# Editing a minibinder against a nuclear transport factor 2 family protein

How does a helical binder grip a surface made largely of loops? This site, on a nuclear transport factor 2 family protein from Pseudomonadota, mixes aromatic rings and prolines with exposed backbone and charged side chains. A binder has to cover the greasy parts while giving the polar groups partners in place of water.

Target sequence: MNEAEIRAFAVDWYRKLDLHVDVAQLFPMLVSSGLEFALPEGALTTREAFAAWYAGGSVDSRAFPGVINIFFDEVHTVTHVDVSGPAERRLVNVVVNWQARRWYPPAPHSQWIGFDAFQRWEMVGDATTGGPVIARYVVDELRPMPGSPPL

Starting binder, 66 residues: MSDLTLEEQIEVVEGKIELYEGMVEHSKEAQPDDEEGKTPEMRHARSLVRRARRKLAELREKLAAQ

Computed backbone of the complex, before any changes:
Amino acid sequence: MNEAEIRAFAVDWYRKLDLHVDVAQLFPMLVSSGLEFALPEGALTTREAFAAWYAGGSVDSRAFPGVINIFFDEVHTVTHVDVSGPAERRLVNVVVNWQARRWYPPAPHSQWIGFDAFQRWEMVGDATTGGPVIARYVVDELRPMPGSPPL
Amino acid sequence: MSDLTLEEQIEVVEGKIELYEGMVEHSKEAQPDDEEGKTPEMRHARSLVRRARRKLAELREKLAAQ
């Protein structure tokens, strides 16, 4: 998979996240086994854990409120993609500007938030389709934009 | 995605509807001047309810077709 295909994948991924699509629409973009998300709130290593993180739920005594419940009016803008590594497992540096409103009761109002997220992905070919999928997704830094409250 | 049965999936979605309806009620209490539901919070909470109810209807149709 080349850089243009990976950039298109990244744009599509964030478009789906911005739309709060059903998690079942995200699963085809993830490797079927050996998945790893390394997020600020901890590691997610199964589709069940990812779904709980995304839409809310509990997995292995971990309770997640669900990012699509807390964050809305989201806009992710991909600002950088750099591709390296061997063809069978690409190393991808992704920078994305993420802006949203954050709201979680009992807070009376939502707040705007804005971050530049610096990430490393590892991407492989899907075992069935051969198309690109995420195997590993590491958020190295969430850098607040001026005026953003912390997460 | 889940290894859950359709009945179990329905129970999960029913629980989510209850949670989201609570968010709608919380927004009404926190923002009583928002009679038309135009605040971002109310729009978001109502969207969550609407999507969960759509999912519930889909699951119930699948169950009835078994």

The structures here are models, and every effect on binding comes from a computed interface score rather than an experiment.

At the start, the binder's first helix lays M23, H26 and S27 against the target's W103, while Y20 hydrogen-bonds to target N69. On its second helix, E41 meets the target's W103, H109 and S110, and R43 and K55 form salt bridges with target D73 and D22. Each mutant is made from the running best, initially this design, and compared with it.

## M to R at position 23, E to Q at position 41

This mutant is far inferior by the score and has no reliable modelled pose. The binder's M23 had rested on target W103 and P105, while E41 hydrogen-bonded to target S110. Putting a charge against those rings or neutralizing the glutamate could each be costly.

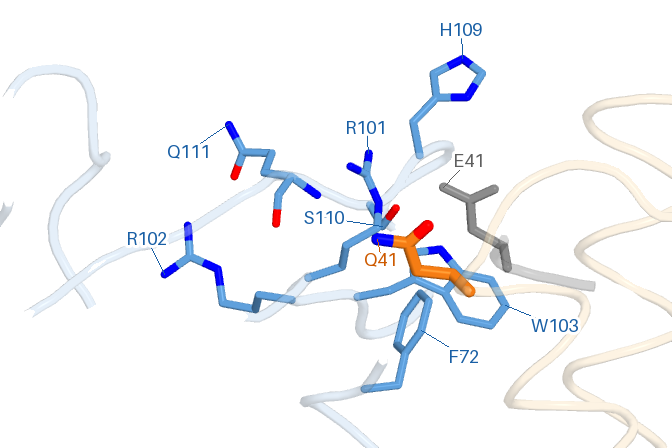
E to Q at position 41, overlaid on the earlier pose near target W103, H109 and S110, with the old side chain gray, the new one orange and target residues blue. In every panel, a dashed line is a polar contact in that particular model; the text goes by what most predictions agree on, which may be fewer bonds.

## K to R at position 16, A to Q at position 30

Predicted binding is improved, and both edits enter the running best. On the first helix, K16 hydrogen-bonded to the backbone of target A55; R16 lies against A55 and bonds to the G56 backbone instead. Q30 touches target P108, as alanine did. Arginine's broad, hydrogen-donating tip may suit exposed backbone, but neither edit can be credited alone.

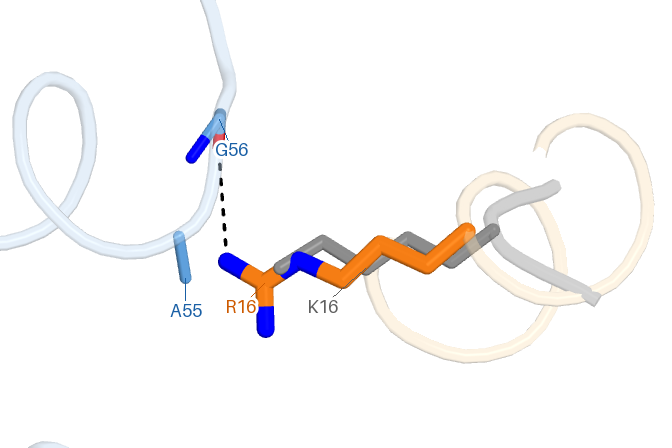
K to R at position 16, beside target A55 and G56.

## R to Y at position 16, E to Y at position 41

The two tyrosines are predicted to destabilize the complex greatly, leaving its geometry uncertain. They replace the binder's hydrogen-bonding partners for target G56 and S110, and rigid rings may be unable to reproduce either bond.

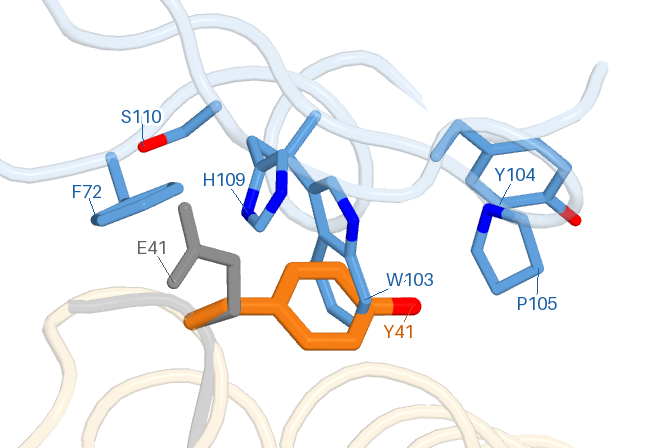
E to Y at position 41, overlaid on the earlier pose near target W103, H109 and S110.

## R to F at position 16, A to S at position 45

This mutant is predicted to bind much more weakly. The binder's F16 rests on target G56 but cannot make arginine's hydrogen bond, while S45 only grazes target W103, like the alanine before it. The missing bond is a plausible cause.

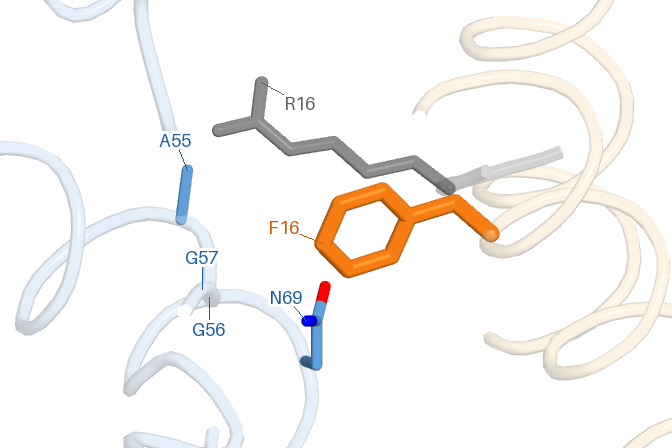
R to F at position 16, near target A55 and G56.

## L to E at position 19, E to D at position 41

Predicted binding is sharply reduced. The binder's L19 was peripheral, whereas E19 presses on target P105. D41 still bonds to target S110 but loses H109. The pose shifts, and although new contacts form, the binder's Y20 lets go of target N69. The shorter acid may reach S110 only at the expense of fit elsewhere.

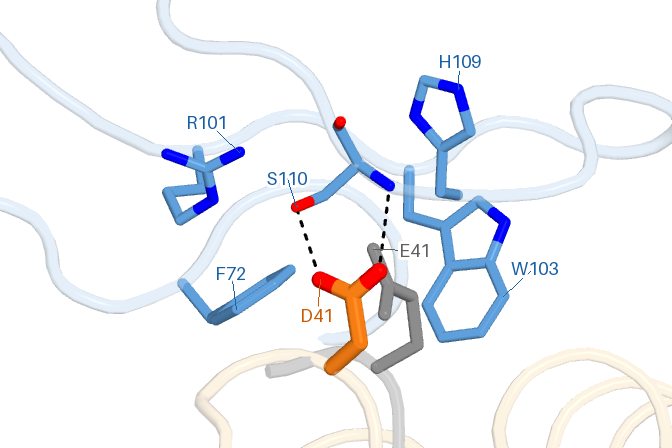
E to D at position 41, near target W103, H109 and S110.

## R to L at position 16, H to M at position 26

The result is far inferior by the score, with no trustworthy placement of the binder. Its H26 had covered target W103, P105 and P106 and bonded to the backbone of P106 and A107. Neither new side chain can donate a hydrogen bond, which may loosen the first helix in two places.

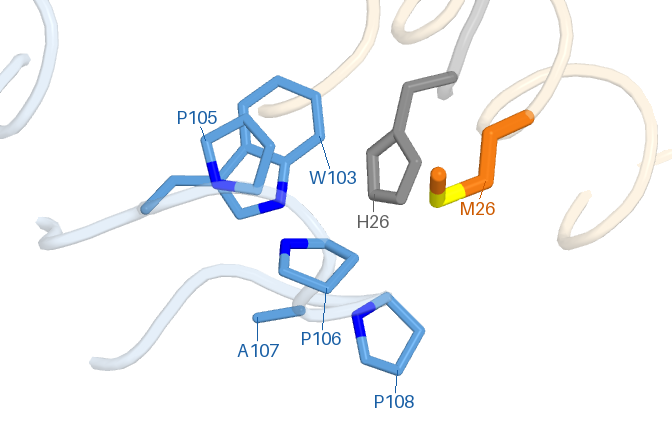
H to M at position 26, near target W103, P105 and P106.

## E to D at position 41, R to I at position 51

Predicted binding drops steeply, and the model cannot settle on a pose. The binder's R51 had bonded to the backbone of the target's L19 and H20, which isoleucine's side chain cannot do. Shortening the acid that faces target S110 may add to the loss.

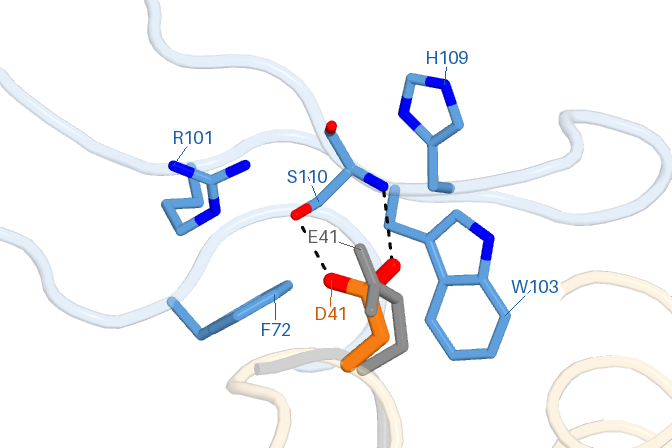
E to D at position 41, beside target H109 and S110.

## E to A at position 41, K to G at position 55

These edits are predicted to destabilize the complex severely, and no dependable pose emerges. They remove the binder side chains that bond to target S110 and pair with target D22. Glycine may also weaken the second helix.

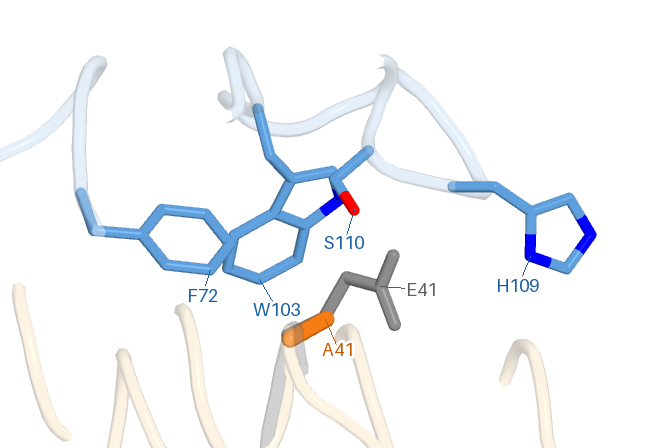
E to A at position 41, overlaid on the earlier pose near target W103, H109 and S110.

## H to Y at position 26, S to A at position 27

This mutant is predicted to bind more tightly and becomes the running best. Like histidine, the binder's Y26 covers target W103, P105 and P106 and bonds to the P106 backbone, though the A107 bond is gone. A27 keeps serine's contact with W103. A larger ring against the prolines and a nonpolar, helix-favoring neighbor could both help.

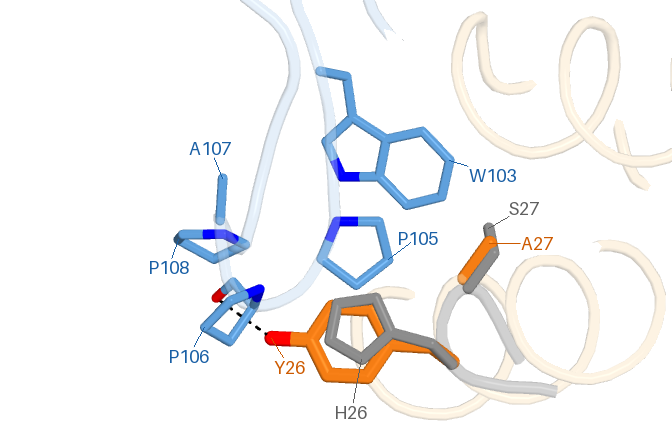
H to Y at position 26 and S to A at position 27, near target W103, P105 and P106.

## Y to L at position 26, Q to S at position 31

Predicted binding is greatly reduced. The binder's L26 still touches target W103 and P105 but gives up P106 and its hydrogen bond. In the following loop, S31 loses glutamine's bond to target H109, and binder A27 also leaves W103. Both replacements may simply lack the reach.

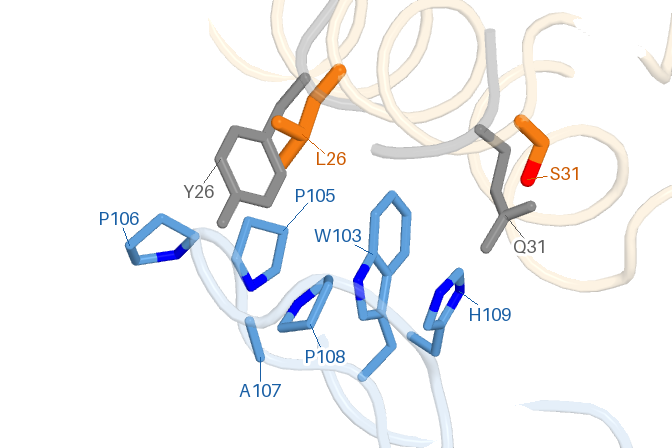
Y to L at position 26 and Q to S at position 31, near target W103, P106 and H109.

## L to M at position 19, L to Q at position 48

This pair is far inferior by the score. The binder's M19 stays peripheral, while Q48 turns a glancing contact into hydrogen bonds with target N69 and the I68 backbone. However, binder M23 loses its packing with target Y104, and binder H44 with N69. The new bonds may not repay those losses.

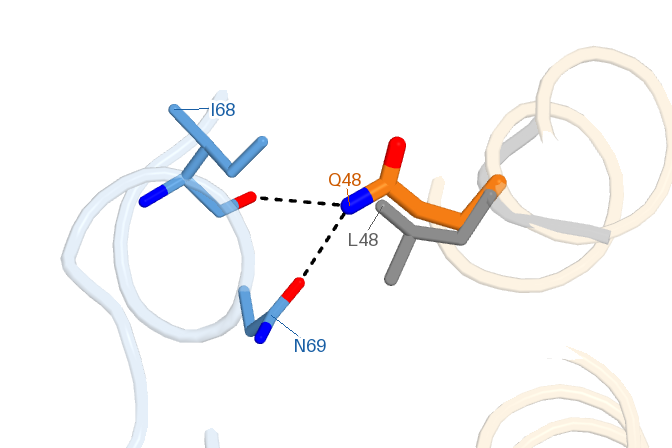
L to Q at position 48, beside target I68 and N69.

## P to N at position 40, L to Q at position 48

The mutant is predicted to bind far more weakly. The binder's N40 retains proline's contacts with target F72 and R101, Q48 bonds to the target's I68 backbone, and binder M23 again leaves target Y104. The contacts do not explain so large a drop, though losing proline's rigidity might contribute.

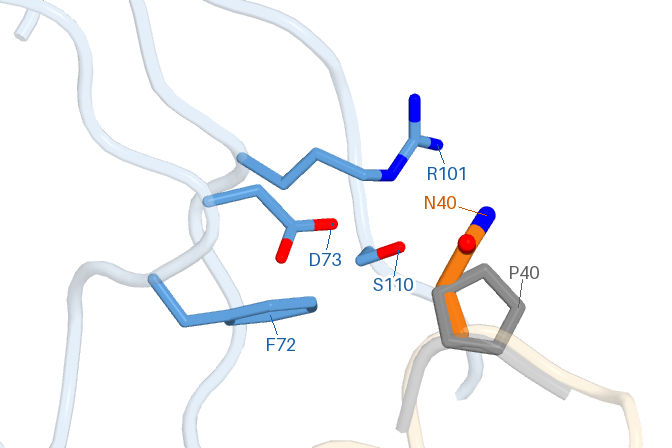
P to N at position 40, near target F72 and R101.

## L to Y at position 19, Q to R at position 31

Predicted binding is reduced. The binder's R31 keeps the hydrogen bond to target H109 and adds packing there, but Y19 finds no lasting partner where leucine brushed target Y104. Binder M23 slips off target Y104 and P105, which may outweigh the gain.

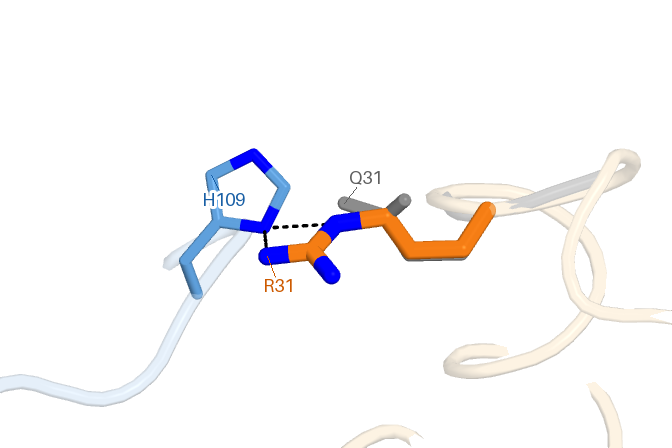
Q to R at position 31, beside target H109.

## E to I at position 41, A to L at position 45

A large destabilization is predicted, with no credible pose to inspect. Isoleucine cannot make the binder's glutamate bonds to target S110, and leucine adds bulk where A45 just reached target W103, possibly crowding it.

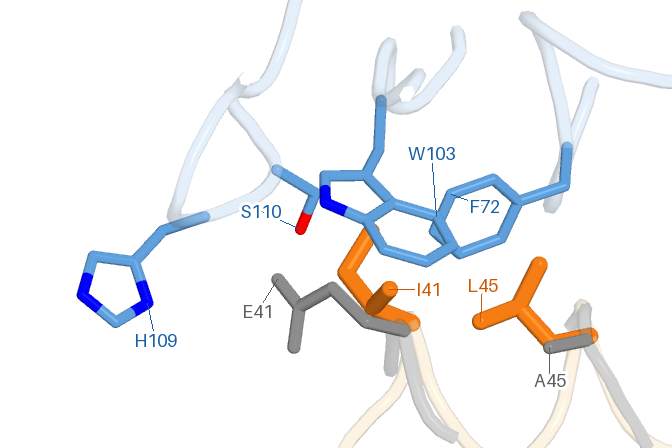
E to I at position 41 and A to L at position 45, overlaid on the earlier pose near target W103 and S110.

## A to I at position 45, R to T at position 51

This mutant is much inferior by the score. The binder's I45 packs against target W103 more than alanine did, while T51 loses arginine's by now faint contact with the target's L19 and H20. The contacts offer little explanation, but both new residues are beta-branched and may strain the helix.

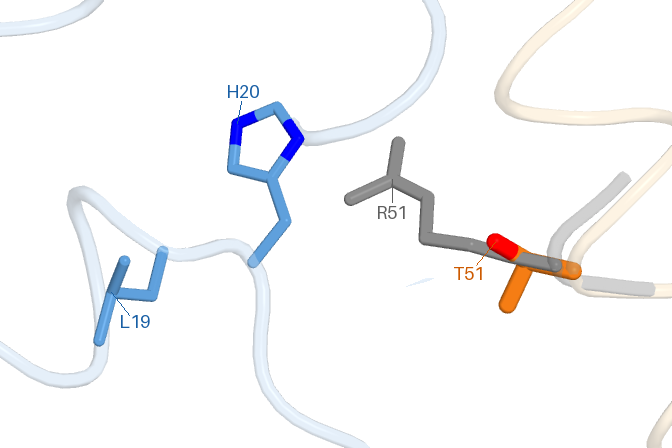
R to T at position 51, near the target's L19 and H20.

## R to W at position 16, P to S at position 40

Predicted binding is strongly reduced. The binder's W16 only skims target A55 and G56, without arginine's backbone bond. S40 stays on target F72 and trades packing on R101 for hydrogen bonds to R101 and S110, which apparently do not compensate.

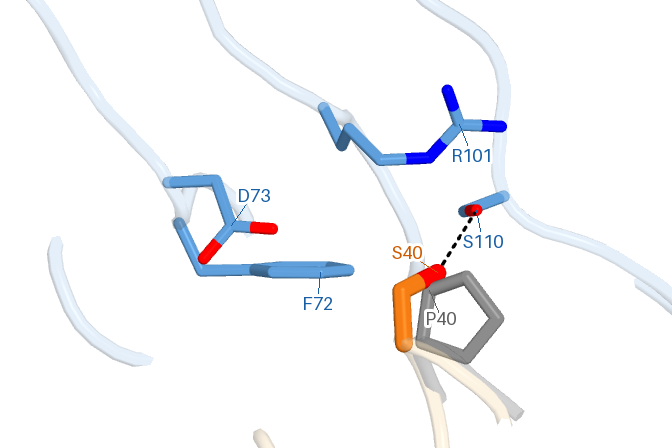
P to S at position 40, near target F72, R101 and S110.

## Y to S at position 26, A to Q at position 27

This mutant is predicted to bind more weakly. The binder's S26 abandons target W103 and P105 and hardly reaches P106. Q27 leaves W103 to bond with the target's P108 backbone, and binder Q30 bonds to the P106 backbone. These polar links may only partly replace the ring's broad coverage.

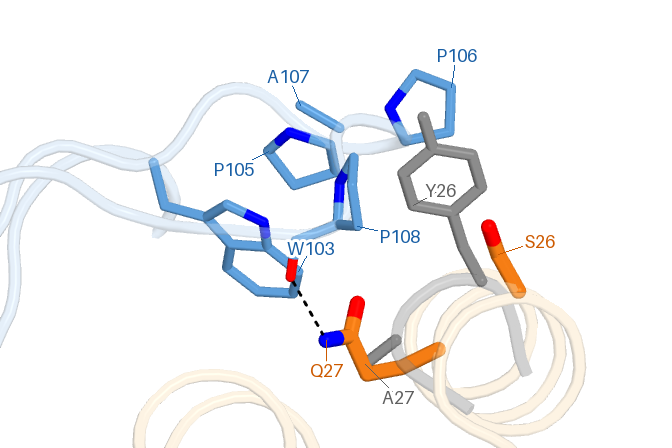
Y to S at position 26 and A to Q at position 27, near target W103, P106 and P108.

## What this target wants from a binder

The best design carries K to R at position 16, H to Y at position 26, S to A at position 27 and A to Q at position 30. It is far superior to the start by the score, and its modelled interface is confident.

Final binder: MSDLTLEEQIEVVEGRIELYEGMVEYAKEQQPDDEEGKTPEMRHARSLVRRARRKLAELREKLAAQ

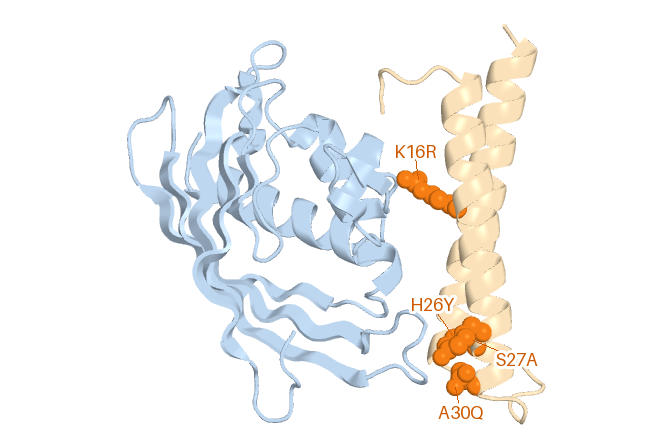
The final complex, with the target pale blue, the binder pale orange and the changed side chains as orange spheres.

Because edits came in pairs, the preference at any single position is an inference. The predictions favor covering the target's W103, P105 and P106 with a hydrogen-bonding aromatic at binder position 26, flanked by nonpolar M23 and small A27. They also favor glutamate at binder position 41, bonded to target S110: every mutant replacing it fares far worse, even with aspartate or glutamine. At binder position 16, they favor arginine reaching the target backbone over aromatics or leucine.

Around this core, the best model keeps binder Y20 and H44 on target N69, P40 on target F72, Q30 on target P108 and Q31 on target H109, plus the salt bridges from binder R43 and K55. The predictions discourage trimming the ring at position 26, adding bulk at 45, or replacing P40 and L48 with polar residues, even ones that gain hydrogen bonds.